# Minibinder design against an MpsC domain protein

The target is the Na+-translocating membrane potential-generating system MpsC domain-containing protein from Planctomycetia.

Target sequence: MPATAVLKSRSSLEIEISRAIIRFEKEYMGRGPLETKTYVIDDLVVIRLKDVLTLAERKLIETQRDRSAYLVKQSRNELLAAARPMLEAVVRDITGVDVQSVHTDLSTRTGERIIVVTLKERLRFGDCDEGRVA

Starting binder: SSSDDDIILLIILFARNNPDSEDSVKVAEYYLSGDYEELIKILERYESFKEYKEVVREFREFFRGR

Predicted complex (target, then binder):
């Protein structure tokens, strides 16, 4: 798989993606997550979004468990599908690499969404642990 | 598949447009307890807002025969 060298550090890139995803969630999904953590691993961008459920959604799930959980997931999947081109654009603008695919699921038990974005090329970072000794 | 599914989806939509507000939680709670008169009173405060007009209309239609 071809590789694209990134001018910033891995952690700097991960933070930039997390900030952009919080803005994306607020703009397109209505409510930003409590916390976002991003991991970049070669051609994978793994984004964990904590506490994405509204209080009303949590209340519905607590009382009507399976049915409300299904409807909450369905509603949020439809929103993400409609907003997917914007999500892909955000990741491309930050990484400099086109998106290959997007995979996501929401846990209604924990309120966590995980998004995995695959890139058309793997990322390589210029901060060089490979050639350095303490 | 039922009109109950439709009302649950409307509650989800209302909460998304008005996240973590006391009103969004109360709408869910009143629906779950069957206190539809109190639920409608909350919705009446939102009738004039453009982003809530369709949601409020659908809620009213759901409760019209109750």
């Amino acid at each position: 798989m071809p590789a694209t060298a990134v001018l910033k550090s891995r952690s700097s890139l991960e933070i930039e993606i997390s900030r952009a995803i919080i803005r994306f969630e607020k703009e397109y999904m209505g409510r930003g997550p409590l916390e976002t953590k991003t991991y970049v691993i070669d051609d994978l961008v793994v984004i964990r979004l904590k506490d994405v459920l509204t209080l009303a959604e949590r209340k519905l799930i607590e009382t009507q468990r399976d049915r409300s959980a299904y409807l909450v997931k369905q509603s949020r999947n439809e929103l993400l599908a409609a907003a997917r081109p914007m999500l892909e654009a955000v990741v491309r603008d930050i990484t400099g690499v086109d998106v290959q695919s997007v995979h996501t699921d929401l846990s209604t038990r924990t309120g966590e969404r995980i998004i995995v974005v695959t890139l058309k090329e793997r990322l390589r970072f210029g901060d060089c642990d490979e050639g350095r000794v303490a | 598949s039922s009109s109950d599914d439709d009302i649950i989806l409307l509650i989800i939509l209302f909460a998304r447009n008005n996240p973590d507000s006391e009103d969004s939680v109360k709408v869910a709670e009143y629906y779950l307890s069957g206190d539809y008169e109190e639920l409608i009173k909350i919705l009446e405060r939102y009738e004039s807002f453009k982003e809530y007009k369709e949601v409020v209309r659908e809620f009213r239609e759901f409760f019209r025969g109750r």

All structures and binding outcomes here are computed predictions, not measurements.

## Helix 1 and the following loop

The first mutant is D5Y/D20N. Binder D5, in helix 1, forms a salt bridge with target R67 and touches L71. Binder D20, in the loop, pairs with target R31 and hydrogen-bonds to the backbone of L55. The predicted outcome is a much less stable complex. Y5 keeps only the L71 contact, and N20 makes no lasting contact. Both swaps remove a negative charge facing an arginine, so either could be responsible.

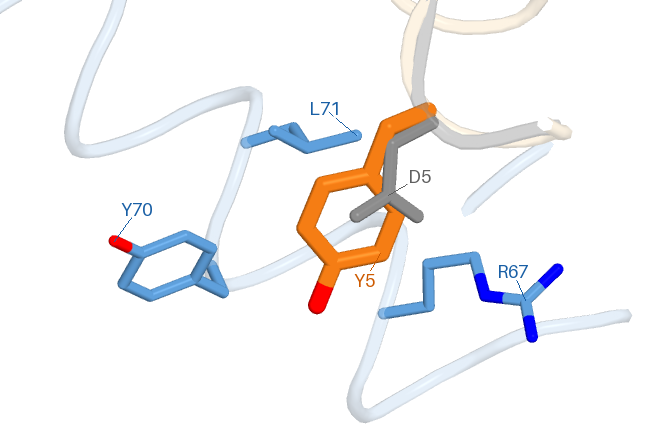
D5Y, with the old side chain in gray, the new one in orange, and target R67, Y70 and L71 in blue. Dashes in these pictures mark polar contacts in a single prediction; the discussion ignores those that don't recur across predictions.

A15W/R16V changes the far end of helix 1. Binder A15 touches target T54, while R16 forms a salt bridge with E57, hydrogen-bonds to S75, rests against L79 and lies near the like-charged R76. The mutant is expected to weaken binding greatly. It cannot be reliably placed on the target. Tryptophan may be too large for the alanine's space, though the swaps are not separated here.

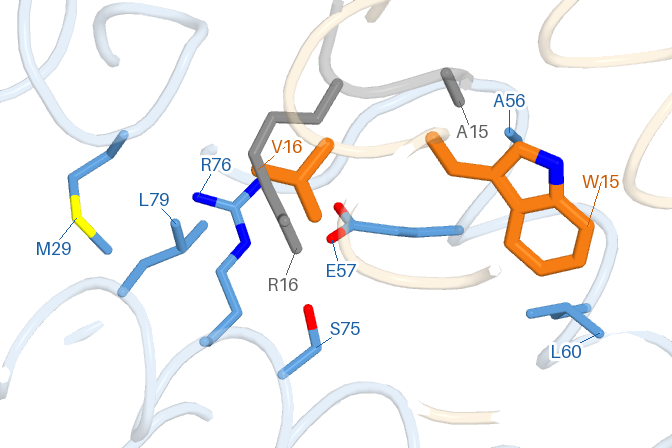
A15W/R16V with target residues including E57, S75, R76 and L79.

I12L alters a central residue of helix 1 that sits against target E57, L71 and V72. Scoring it suggests poorer binding. L12 touches L60 and V72 instead, and binder A15 loses T54. Leucine matches isoleucine in size and hydrophobicity, so the branching of the side chain probably matters.

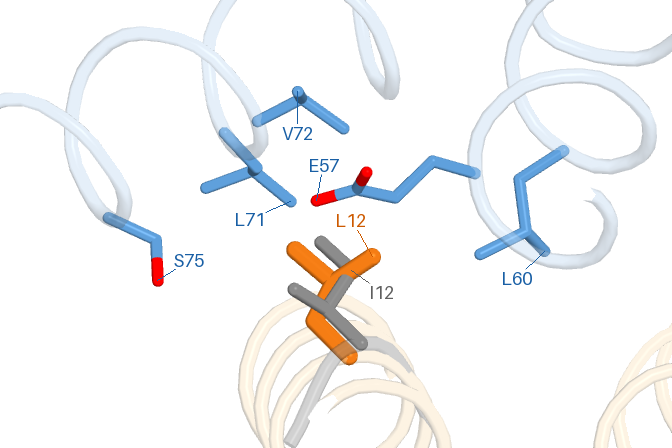
I12L with target E57, L60, L71, V72 and S75.

## Contacts shared between the two helices

In I8L/L32Y, the original I8 of helix 1 touches target L71, and L32 of helix 2 nestles among K59, L60, T63 and Q64. The modelled outcome is a strongly destabilized complex. No dependable binding arrangement emerges. A reshaped side chain at 8 or a bulky ring at 32 could each spoil a close fit.

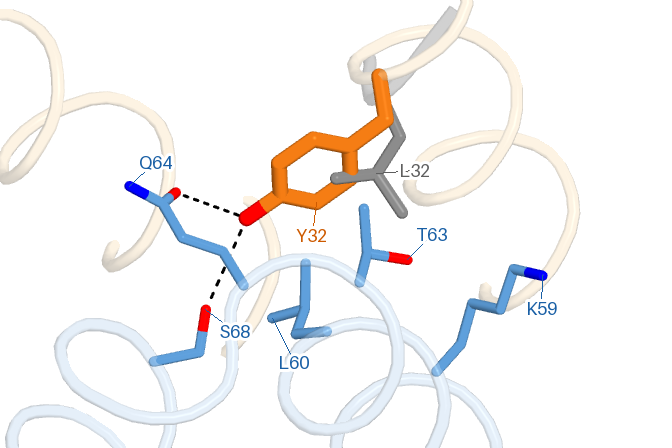
L32Y with target K59, L60, T63, Q64 and S68.

I11A/L32N replaces binder I11, which touches target L60, and L32, which meets the same leucine from helix 2. It is expected to weaken binding sharply. A11 still reaches L60, while N32 touches T63 and hydrogen-bonds to the backbone of K59. Binder Y31 gains a hydrogen bond to target R65, but binder I12, A15 and P19 lose E57, T54 and R31 respectively. The new polar contacts apparently cannot make up for reduced hydrophobic cover around L60.

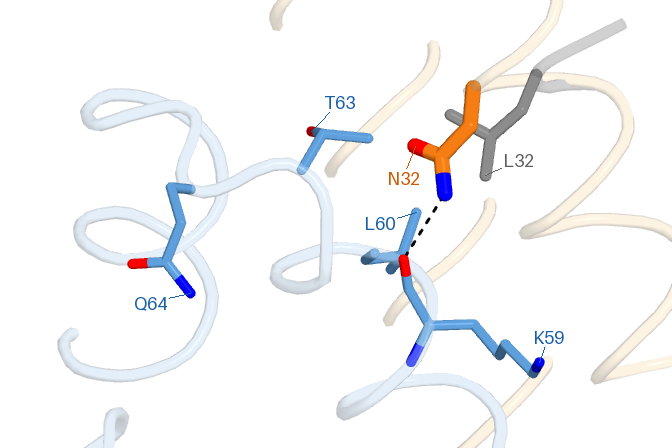
L32N with target K59, L60, T63 and Q64.

L9K/E29Q changes binder L9, which lies against target L71, and E29, which forms a salt bridge from helix 2 to K59. Scoring suggests far poorer binding. The mutant's position on the target is uncertain. One swap puts a charge beside a leucine and the other removes a charge partner, and both are plausible costs.

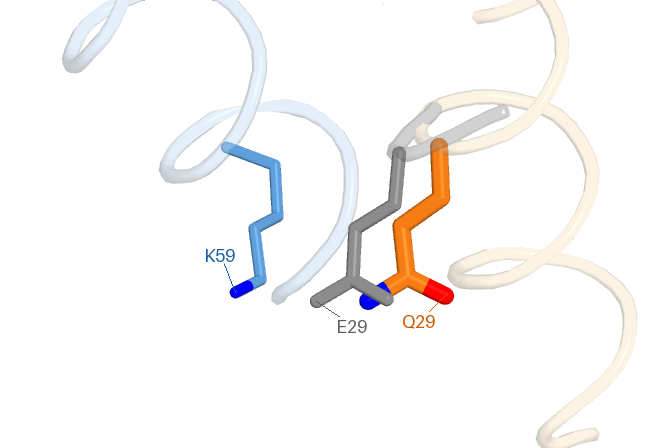
E29Q with target K59.

## Along the face of helix 1

D5S changes only the binder aspartate that pairs with target R67 and touches L71. The predicted outcome is a less stable complex. S5 hydrogen-bonds to R67 and retains L71, while binder A15 loses T54. A neutral hydrogen bond seems a poor substitute for the salt bridge, which also fits the result with tyrosine here.

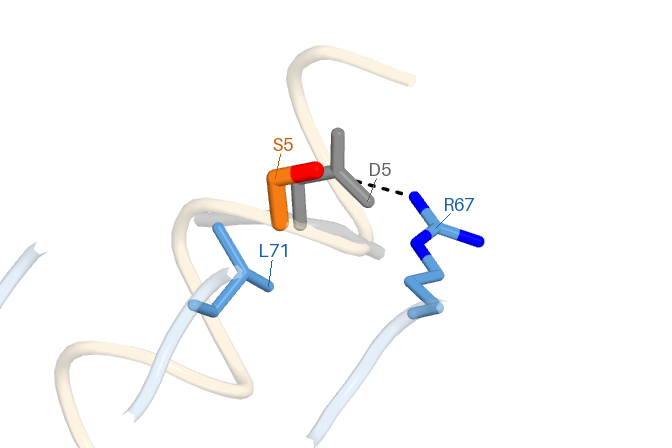
D5S with target R67 and L71.

A15M enlarges the binder alanine next to target T54. It is expected to weaken binding greatly. The prediction settles on no trustworthy complex. Together with the tryptophan mutant, this suggests little room for a large side chain at 15.

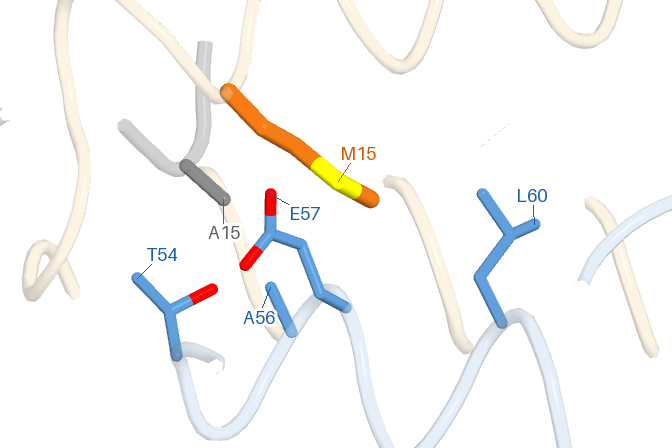
A15M with target T54, A56, E57 and L60.

I8S replaces the binder isoleucine resting on target L71. Scoring it suggests much poorer binding. S8 only grazes L60, Q64 and L71, and further along the helix A15 loses T54 and R16 loses its salt bridge to E57. The isoleucine's hydrophobic bulk probably helps seat the whole helix.

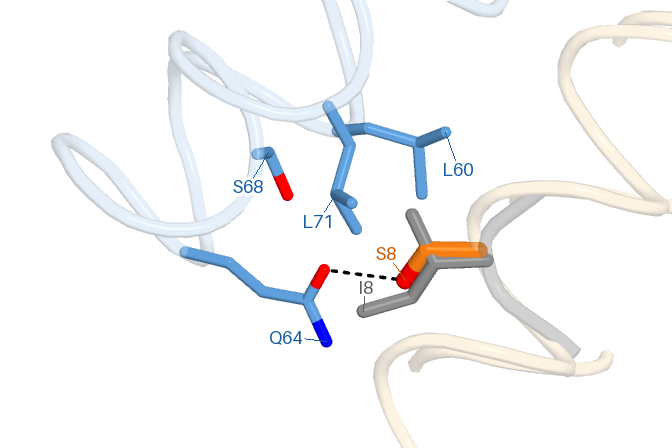
I8S with target L60, Q64, S68 and L71.

I11M changes the binder isoleucine beside target L60. The computed outcome is a greatly destabilized complex. M11 still touches L60, but binder A15 and P19 lose T54 and R31. The local contact does not explain so large a drop, although isoleucine's compact shape may help position the helix and loop.

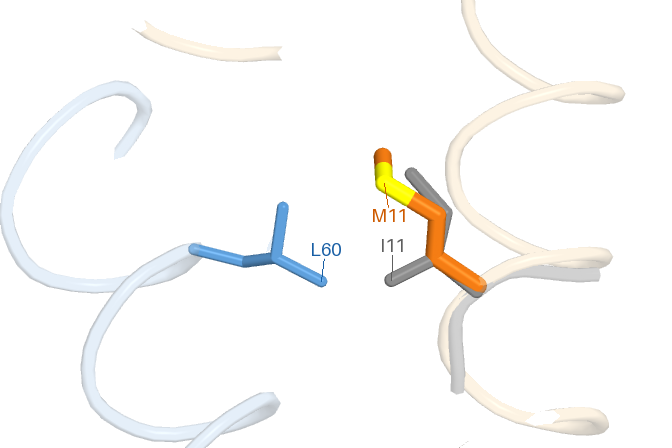
I11M with target L60.

## The middle of the interface

I11V/A28K shortens binder I11, next to target L60, and lengthens A28, which faces A56 from helix 2. The pair is expected to weaken binding severely. It has no reliable docked position. Lysine may crowd the close approach to A56 and bring positive charge near target K59, but the trimmed side chain at 11 could also contribute.

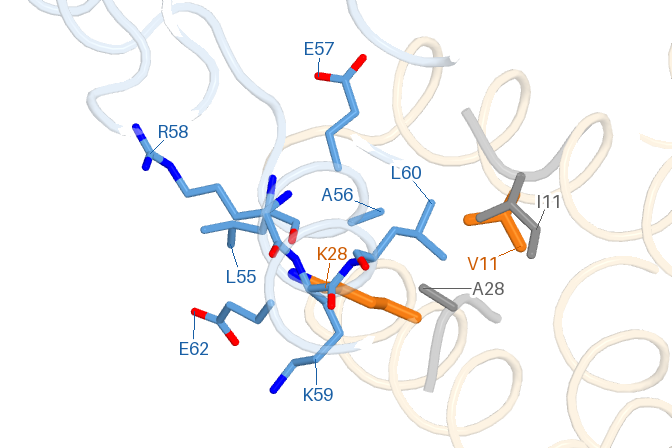
I11V/A28K laid onto the parent's pose, with target residues including A56, K59 and L60.

I12S/R16K replaces binder I12, which touches target E57, L71 and V72, and R16, which reaches E57, S75 and L79. Scoring suggests far poorer binding. How the mutant would sit is unresolved. Lysine preserves the charge at 16, so the loss of hydrophobic bulk at 12 is a likely cause, though it is not isolated.

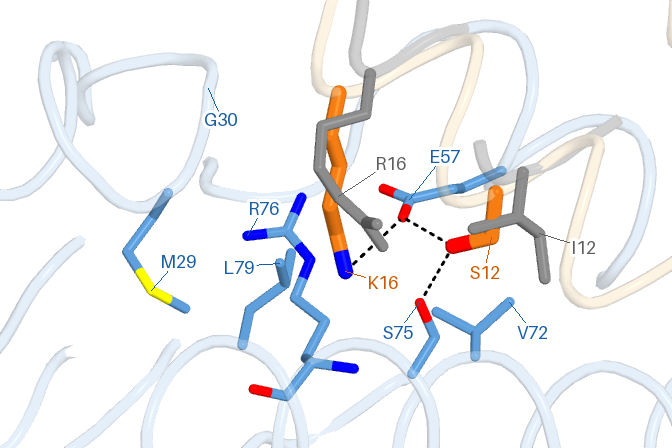
I12S/R16K with target residues including E57, V72, S75, R76 and L79.

I11W/R16I changes binder I11, against target L60, and R16, with its salt bridge to E57 and its closeness to R76. The predicted outcome is a far less stable complex. No convincing placement is found. Tryptophan may not fit beside L60, but this mutant alone cannot tell the two swaps apart.

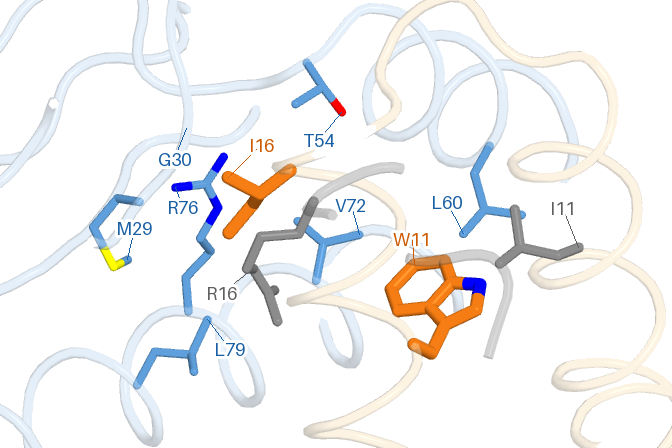
I11W/R16I with target residues including L60, V72, R76 and L79.

I12N puts an amide in place of the binder isoleucine that meets target E57, L71 and V72. It is expected to weaken binding greatly. The modelled complex is too uncertain to read contacts from. Burying a polar group against leucine and valine is probably costly.

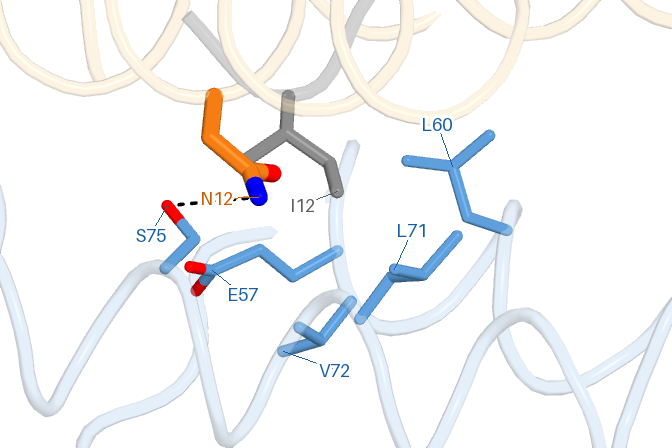
I12N with target E57, L60, L71, V72 and S75.

## The arginines flanking helix 1

L13R/R16I changes binder L13, which has no consistent target contact, and R16, which pairs with target E57 but lies close to R76. Scoring suggests better binding, and this mutant becomes the parent sequence. R13 also makes no consistent contact, while I16 lies against target R76 and L79. Binder D4 gains a salt bridge to R67, I8 now touches R67, P19 reaches G30, and A15 loses T54.

Replacing charge repulsion with nonpolar contact may outweigh the lost E57 salt bridge. Neither swap is tested alone, however, so R13 may share the credit. The result also points to tryptophan as the likelier problem in I11W/R16I.

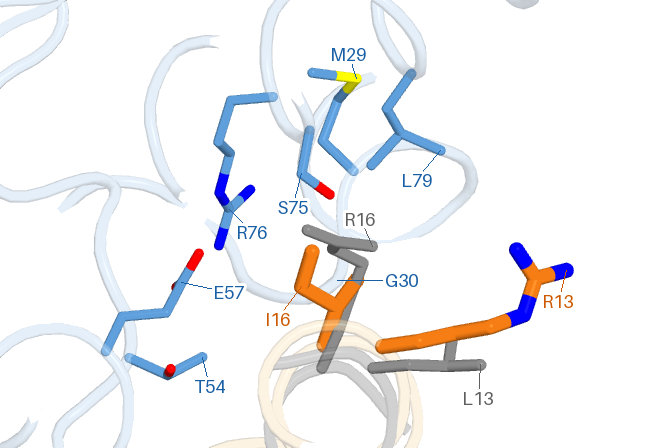
L13R/R16I with target residues including E57, S75, R76 and L79.

D4E, made on the new parent sequence, lengthens the acidic residue near the start of helix 1 that now pairs with target R67. The predicted outcome is a more stable complex, and the swap is carried forward. E4 keeps the salt bridge and also lies against the arginine. Its extra methylene probably supplies the reach to do both.

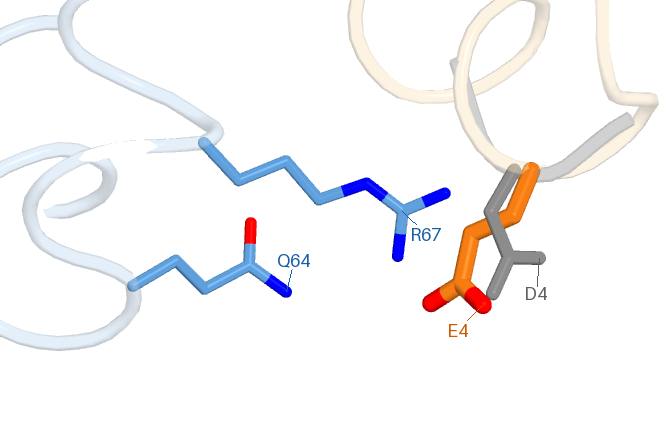
D4E with target Q64 and R67.

## The site between target E57 and V72

I12H, on the parent sequence carrying E4, R13 and I16, replaces the isoleucine against target E57, L71 and V72. It is expected to weaken binding greatly. H12 hydrogen-bonds to E57 and S75 and keeps V72, but gives up L71. Binder D20 also loses its salt bridge to R31 and its contacts with L55. The ring may shift the binder enough to loosen the loop, at a cost the new hydrogen bonds do not repay.

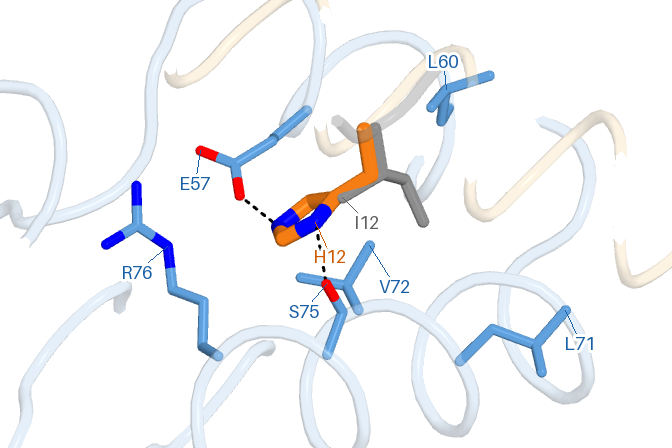
I12H with target E57, L60, L71, V72, S75 and R76.

I12K puts a positive charge at the same binder position, where isoleucine touches target E57 as well as L71 and V72. Scoring it suggests far poorer binding. No credible complex is obtained. Even with a glutamate nearby, this site appears to need a branched, nonpolar side chain.

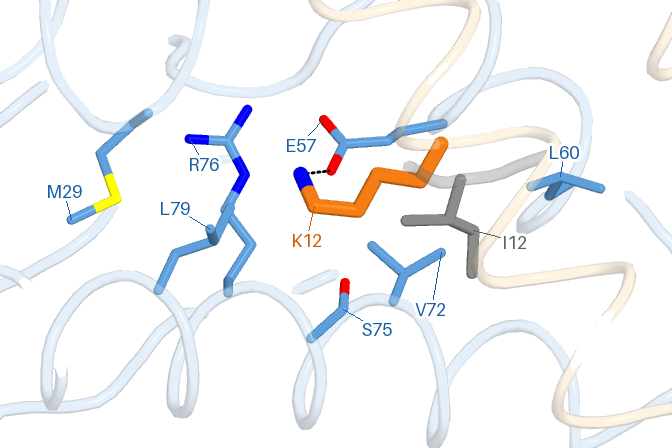
I12K with target residues including E57, L60, V72 and R76.

## What the target wants from a binder

The best design carries D4E/L13R/R16I. It is predicted to bind far better than the starting binder, with a confidently modelled interface.

Final binder: SSSEDDIILLIIRFAINNPDSEDSVKVAEYYLSGDYEELIKILERYESFKEYKEVVREFREFFRGR

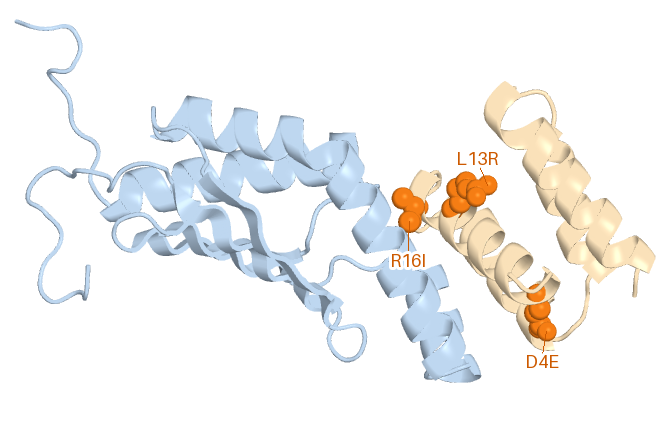
The final complex, with the target in pale blue, the binder in pale orange and the side chains that differ from the start as orange spheres.

The predictions favor a closely fitted hydrophobic center. Binder I8, L9 and I12 cover target L71, with I12 also reaching V72, while V25, A28 and L32 on helix 2 meet the stretch from L55 to Q64. Isoleucine outperforms every alternative tried at 8, 11 and 12, although I11 is not among the final design's target contacts. Isoleucine also suits position 16, beside target R76 and L79, at least when accompanied by R13.

Around that center, the predictions favor acidic side chains facing the target's basic ones: E4 and D5 at R67, D20 at R31, and E29 at K59. Single swaps support this at 4 and 5. The evidence at 20 and 29, like that at 9, 28 and 32, comes only from double mutants.

The models argue against large side chains at 15 and possibly 28, polar residues at 8 and 12, and neutralizing the acidic rim. They also disfavor giving up hydrophobic fit for extra hydrogen bonds, and even a swap as mild as I12L is predicted to cost affinity.